Substitutions in a minibinder against a glutaredoxin family protein

The target is a glutaredoxin family protein from Actinomycetes.

Target sequence: MANDEIEFYWRPGCPFCMMLEAQLDATNLPVRKINIWETDGAADRVKAAADGNETVPTVFVGERSLVNPSMTELMDAVRAEAPQLLDN

Starting minibinder sequence: SKYKSRAAFNRELKRREKEIVRAVTAEIIKEFPGKRKEVKRYVRSSGQDFHAAVKNGRPHLLLEALKFPGLEEWQALAFKMQAKGFLELAAQ

This is the structural model for those sequences.
Amino acid sequence: MANDEIEFYWRPGCPFCMMLEAQLDATNLPVRKINIWETDGAADRVKAAADGNETVPTVFVGERSLVNPSMTELMDAVRAEAPQLLDN
Amino acid sequence: SKYKSRAAFNRELKRREKEIVRAVTAEIIKEFPGKRKEVKRYVRSSGQDFHAAVKNGRPHLLLEALKFPGLEEWQALAFKMQAKGFLELAAQ
């Protein structure tokens, strides 16, 4: 079941996070941003998706996880897993 | 082309990540001795991020990431030093 927003996991001082965030901010996509250094359990969720590492940015679209995706990969996942997020 | 298999490349990437993290951590602590705890956490975390970018076949992101503002001086230096190490590996 797709949720109502993209979940964007990031940490302070991460240029890869800043780059993807800027691309996401240029869209109308609903995005929930989670700082893994401040939110309990967030780093553990990333570890489960990223082979035991706290690799960011990590994005969840519905049940699918994407570790350091390109914007193209992210948009492909939205179209496949949660196409309703592309609607107003 | 320099590696016989993806598994061999992944092993070398992991080995190189550890070397880069250790070397960069030591150098940044030398330049910014009051930041020891923060440097250790930051360089380990960013090393994992660089590893993923290279493993995913997108080393060009390392160059683009160097242009982004908002890093403290020591973070920017650490990031730049790590990027050099990972780009050398990716060019093989």

None of these binders has been made or assayed; structures and binding effects alike are predictions.

Trial 1 makes the substitution F68V in the starting binder. Once it is in the sequence, predicted affinity is much higher. F68, in a binder loop, rests against target M18 and M19. V68 keeps both methionines and also contacts target P15, which suggests that a compact, branched side chain fits this nonpolar helical surface better than an aromatic ring. The variant becomes the template, the best design so far, on which further substitutions are made.

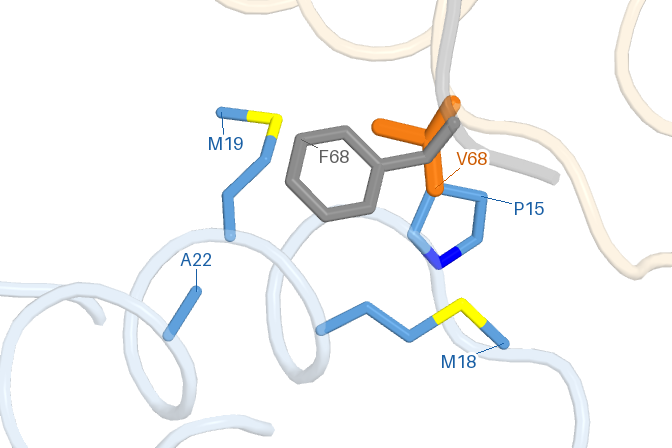
F68V beside target P15, M18, M19 and A22, with the old side chain in gray, the new one in orange and target residues in blue. Only one of the repeated predictions is pictured each time, with dashes for its possible hydrogen bonds; the text follows the consensus of the predictions, so the two can differ.

Trial 2 scores variant L71V against the target and gives a large loss in predicted affinity. Binder loop residue L71 lies against target G13 and P15, whereas V71 only grazes target M18. Packing also disappears between binder D49 and target V56, binder V68 and target M19, and binder F79 and target F16. Valine is probably too short to fill the place of leucine, loosening the surrounding interface. The template keeps L71.

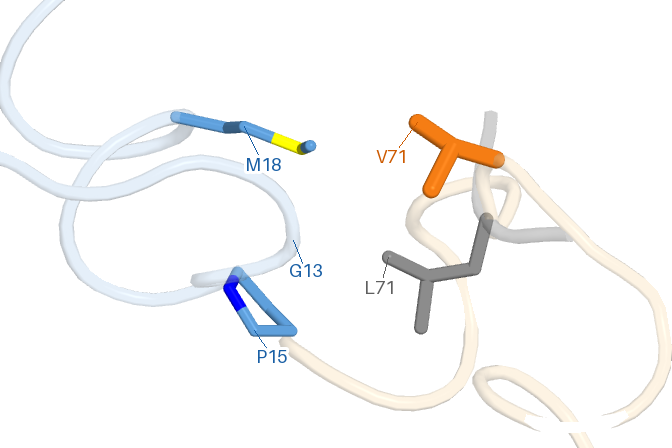
L71V with target G13, P15 and M18.

In trial 3, the Q48I+D49R variant is predicted to be a far worse binder than the template. Both positions lie in binder helix 2. Q48 contacts target N53 and hydrogen bonds to the backbone of target E54. D49 forms a salt bridge with target R11, packs against target F16 and V56, and hydrogen bonds to the V56 backbone. The variant has no reliable bound structure, so its contacts are unknown. Repulsion between the new arginine and target R11 is plausible, although isoleucine also lacks the hydrogen-bonding amide of Q48.

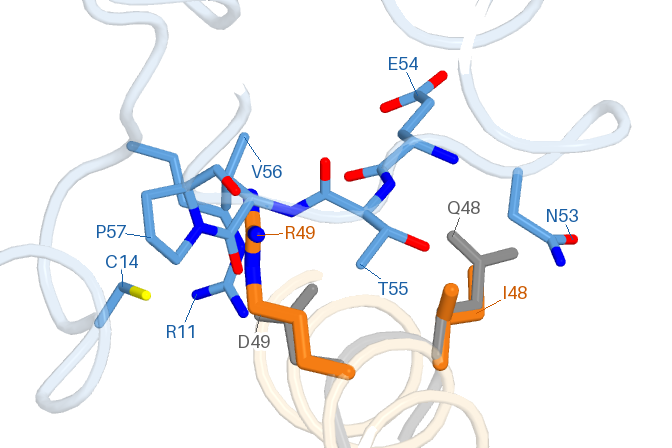
Q48I+D49R overlaid on the template pose, near target R11, N53, E54 and V56.

Trial 4 introduces L61M+V68F, and with this pair in place, affinity is expected to be much lower. In binder helix 3, M61 contacts target F16 as leucine does. Binder F68 retains target M18 and M19 but gives up P15. The loss comes despite a new hydrogen bond from binder N56 to the backbone of target N68 and a salt bridge from binder R58 to target E73. Reversing the substitution from trial 1 is the likely cause, with any contribution from L61M unresolved.

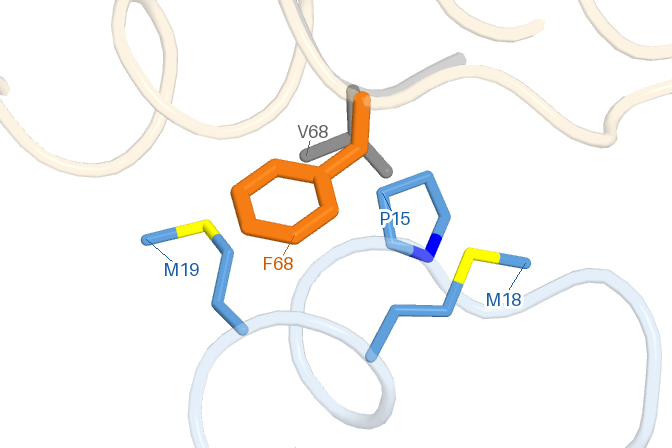
V68F with target P15, M18 and M19.

For variant D49F+F79D, in trial 5, the computed result is a large loss in affinity. In the template, F79 of binder helix 4 covers target P15 and F16, while binder D49 pairs with target R11. The variant cannot be placed on the target with confidence. It removes a carboxylate from a charged partner and puts one beside nonpolar rings, and either mismatch could account for the result.

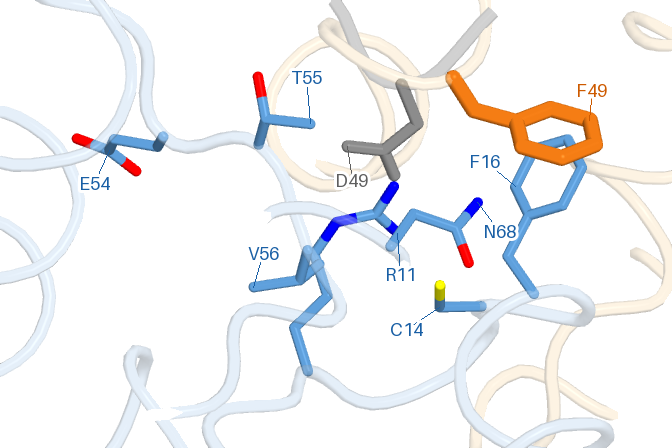
D49F overlaid on the template pose, near target R11, F16, V56 and N68.

Trial 6 tests D49K alone, which is modelled as a much weaker binder than the template. No dependable pose emerges. Lysine would bring a positive charge toward target R11 and cannot accept a hydrogen bond from the target V56 backbone as aspartate can. This single substitution shows that a change at binder position 49 is enough to disrupt the predicted complex, probably through loss of the closely fitted carboxylate.

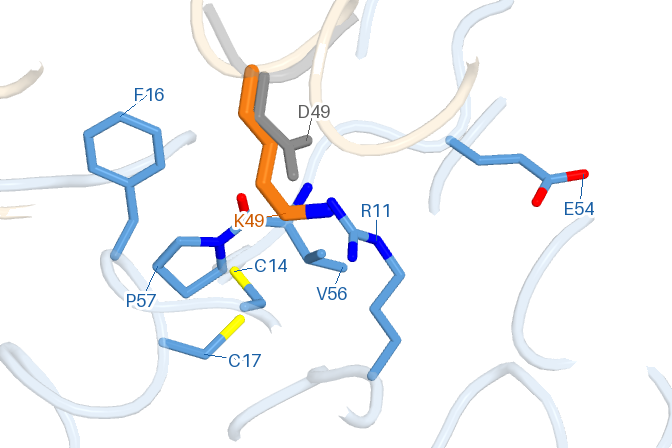
D49K overlaid on the template pose, near target R11, C14, F16 and V56.

Once R41H+Q75R is in the sequence, in trial 7, predicted affinity falls sharply. R41 of binder helix 2 lies against target W37, and Q75 of binder helix 4 only brushes target G13. The variant's placement is too uncertain to assign contacts. Histidine may lack the reach that lets arginine cover the tryptophan ring, or R75 may crowd the target near G13; the trial does not separate these possibilities.

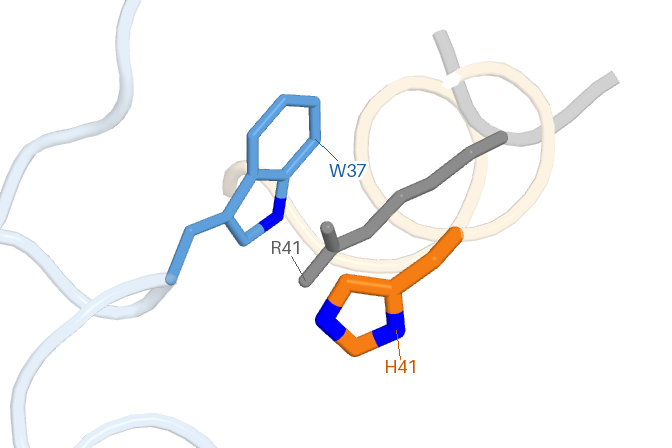
R41H overlaid on the template pose, beside target W37.

Trial 8 evaluates Q48G+L61W+E64Y against the target: a large loss in computed affinity. Binder G48 gives up the contacts with target N53 and E54 and barely reaches target T55. Binder W61 stays on target F16, while Y64 in helix 3 makes only marginal contact with target M19, against which E64 packs. A backbone hydrogen bond appears between binder D49 and target N68. The larger aromatic residues gain no new partners, and glycine may also destabilize helix 2, but no single substitution can be blamed.

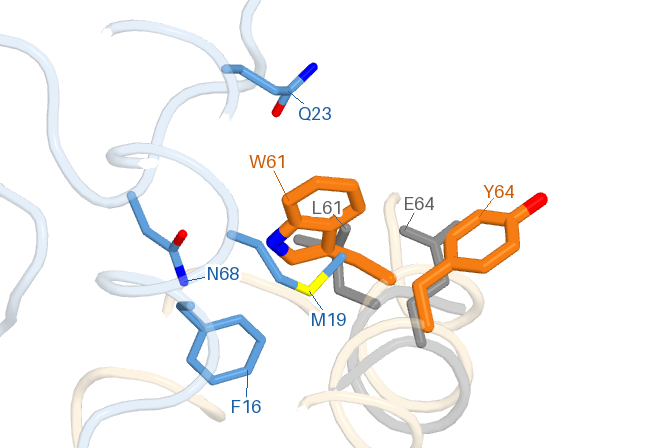
L61W+E64Y with target F16, M19, Q23 and N68.

The Y42S+S45I variant of trial 9 is expected to bind far less well than the template. Binder Y42 sits against target G13 and hydrogen bonds to its backbone, whereas S42 holds no consistent contact. Binder position 45 moves from target R11 to G13 and W37 as the pose shifts. Binder S46 now meets target P15, and binder D49 meets target C14 and P15, but binder R41 loses target W37 and binder Q48 loses target N53 and E54. Removing the tyrosine may free helix 2 to slide, though the branched isoleucine could also displace it.

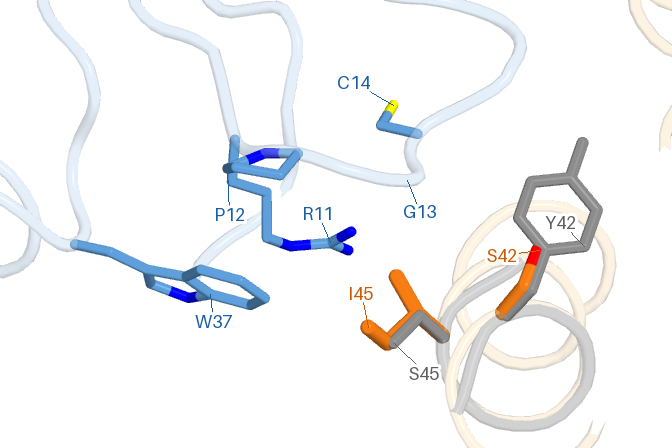
Y42S+S45I with the template overlaid on the new pose, near target R11, G13, C14 and W37.

Trial 10 puts S46E+V68I into the sequence, and predicted affinity is lower. Binder position 46 only skims target R11 as either serine or glutamate, so the added charge yields no salt bridge. Binder I68 contacts target P15, M18 and M19 just as valine does. Binder F79 loses its packing against target F16, but otherwise the contacts explain little. The template still carries only F68V.

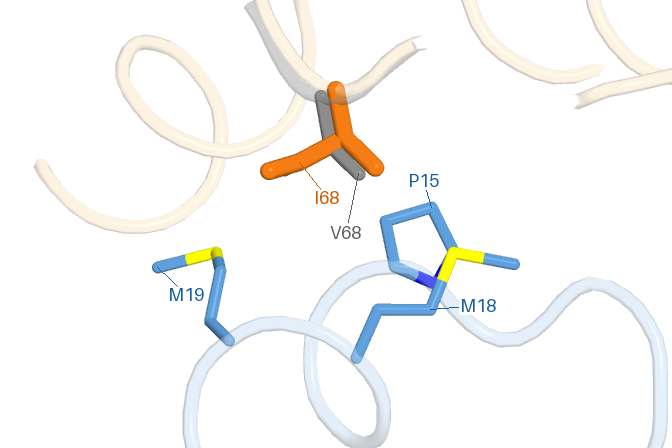
V68I with target P15, M18 and M19.

Variant S45E+F50I, assessed in trial 11, shows a gain in predicted affinity. Binder E45 keeps the packing of serine against target R11 and adds a salt bridge to it, although it also approaches the like charge of target E54. Binder I50 replaces phenylalanine against target F16. Elsewhere, binder D49 gains a backbone hydrogen bond with target N68, binder R58 pairs with target E73, and binder L61 trades target F16 for S70, while binder Q48 loses its hydrogen bond to target E54. Fuller engagement of R11 may underlie the gain, but neither substitution is tested alone. Both enter the template.

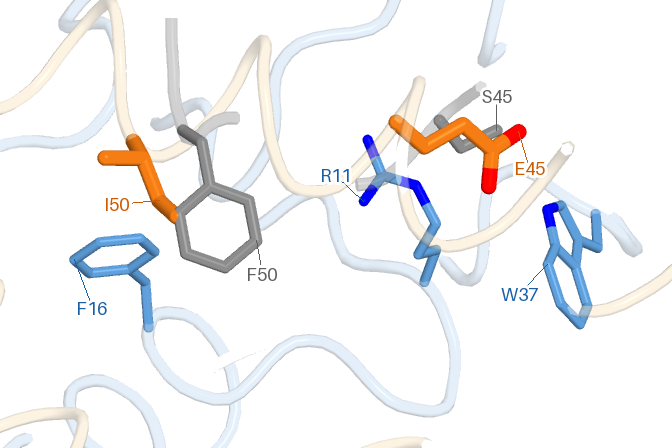
S45E+F50I with target R11, F16 and W37.

In trial 12, R41A+D49E+V68L is predicted to be a far poorer binder than the new template. No trustworthy complex is obtained. Alanine removes most of the side chain that covers target W37, and leucine changes the shape presented to target P15, M18 and M19. Glutamate retains the charge of binder D49, but its extra methylene may prevent it from meeting target R11 and the V56 backbone together. Keeping that charge is therefore not sufficient in this combination.

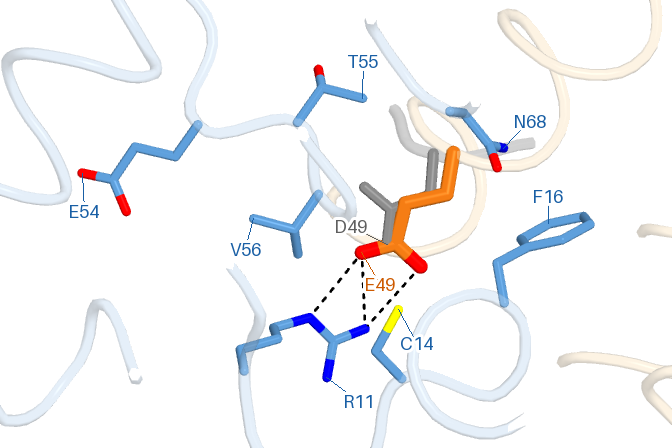
D49E with target R11, F16, V56 and N68.

With R41N+D49W+R58L in the sequence, in trial 13, modelled affinity is much lower. The original binder residues provide packing against target W37 and salt bridges to target R11 and E73, respectively. The variant's binding mode is undetermined. None of the replacements is charged, and tryptophan is probably too bulky for the aspartate site. The result agrees with the other variants at position 49 without isolating it.

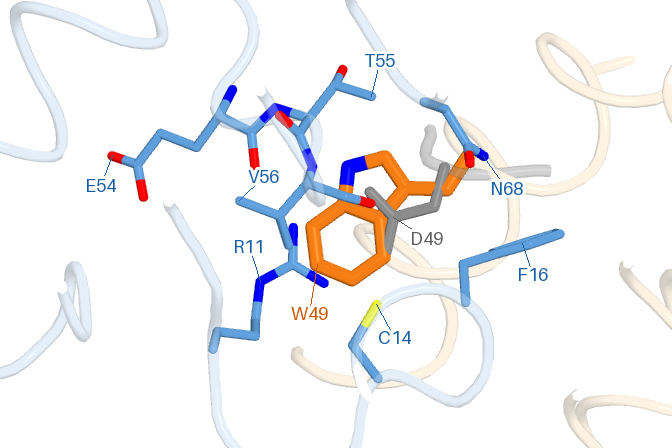
D49W overlaid on the template pose, near target R11, F16, V56 and N68.

Trial 14 scores A65L+P69T+F79V and returns a large loss in predicted affinity. Binder A65 in helix 3 and F79 in helix 4 both contact target P15 and F16, while binder loop residue P69 lightly touches target M18. Without a reliable pose for the variant, the explanation is tentative: leucine may overfill the space at 65, valine may leave a gap at 79, and loss of proline may relax the loop that carries V68 and L71.

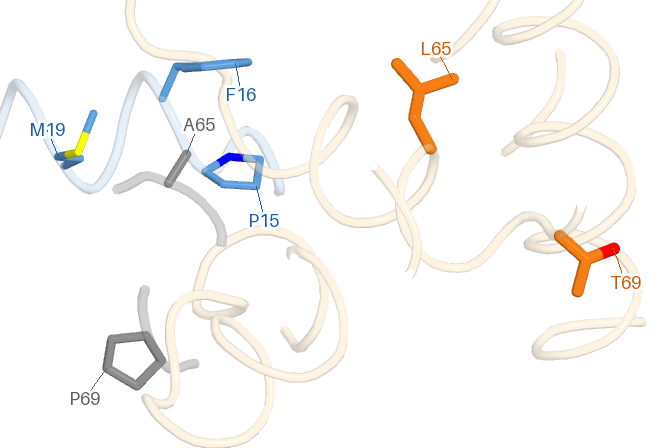
A65L+P69T overlaid on the template pose, near target P15, F16 and M19.

The E45L+I50F+L62I variant of trial 15 is predicted to be a better binder than the template. Binder L45 gives up the salt bridge to target R11 but packs against both R11 and E54, without the like-charge pairing. The restored binder F50 and the new I62 in helix 3 contact target F16, as their predecessors do. Binder Q48 regains its hydrogen bond to the target E54 backbone, binder K55 forms a salt bridge with target D51, and binder N56 hydrogen bonds to the target N68 backbone. Leucine may suit a site between opposite charges because it can lie along the aliphatic parts of both residues and repel neither, although its share of the gain is unknown. All three substitutions are carried forward.

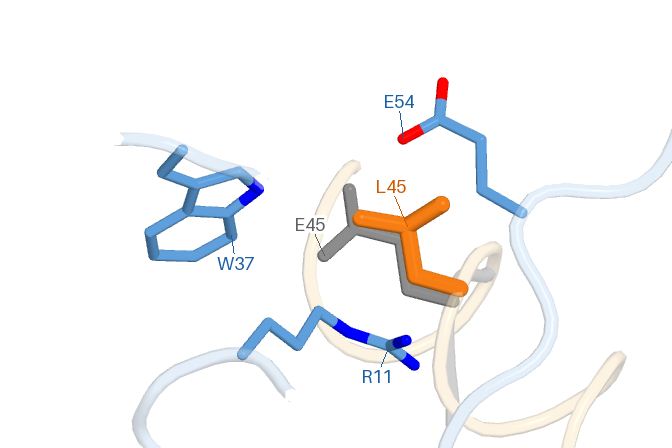
E45L with target R11, W37 and E54.

Once R58T+L61A is introduced, in trial 16, predicted affinity is about unchanged. Binder T58 loses the salt bridge to target E73 and only grazes target S70 and E73. Binder L61 packs against target F16, M19 and S70, whereas A61 scarcely reaches F16 and M19. Binder V68 also loses target M19. The thinner contacts do not explain the neutral result, which suggests that R58 and L61 contribute little on balance. The template is retained.

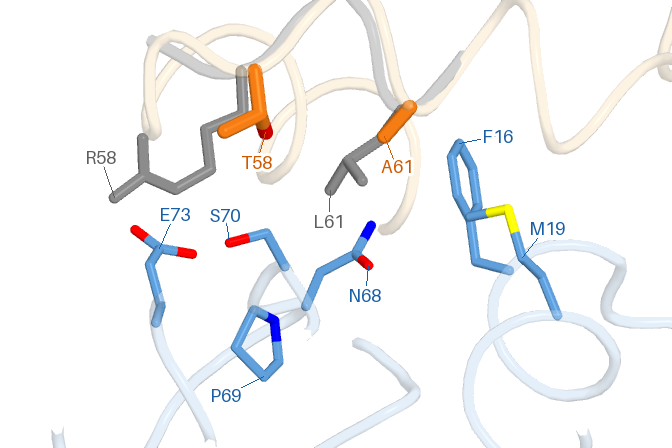
R58T+L61A with target F16, M19, S70 and E73.

The best design overall is that of trial 15, which differs from the start by S45L+L62I+F68V. It is predicted to bind far better than the starting design, and its interface is modelled with confidence.

Final sequence: SKYKSRAAFNRELKRREKEIVRAVTAEIIKEFPGKRKEVKRYVRLSGQDFHAAVKNGRPHLILEALKVPGLEEWQALAFKMQAKGFLELAAQ

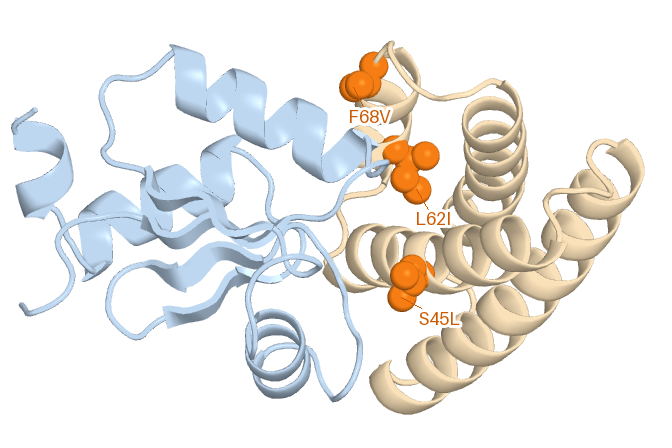
The final complex, with the target in pale blue, the binder in pale orange and the side chains of S45L+L62I+F68V as orange spheres.

The predictions favor a binder that combines a precisely placed aspartate with closely fitted nonpolar packing. Binder D49 engages target R11 and the V56 backbone, and every variant that replaces it fares far worse, though only lysine is tested alone. Along the same helix, the favored design has R41 against target W37, Y42 against target G13 and Q48 at target N53 and E54, each supported only by combined substitutions. At binder position 45, between target R11 and E54, the best combination uses an uncharged leucine.

On the target surface formed by P15, F16, M18 and M19, the clearest predicted preferences are for valine over phenylalanine at binder position 68 and leucine over valine at 71. A small A65, an aromatic F79 and hydrophobic residues at 50 and 62 complete the binder's packing, while R58 and L61 tolerate joint replacement by smaller residues. The predictions argue against a positive or bulky residue at 49, shortening L71 and restoring the ring at 68 and, less directly, against trimming R41, Y42, Q48 or F79 or enlarging A65.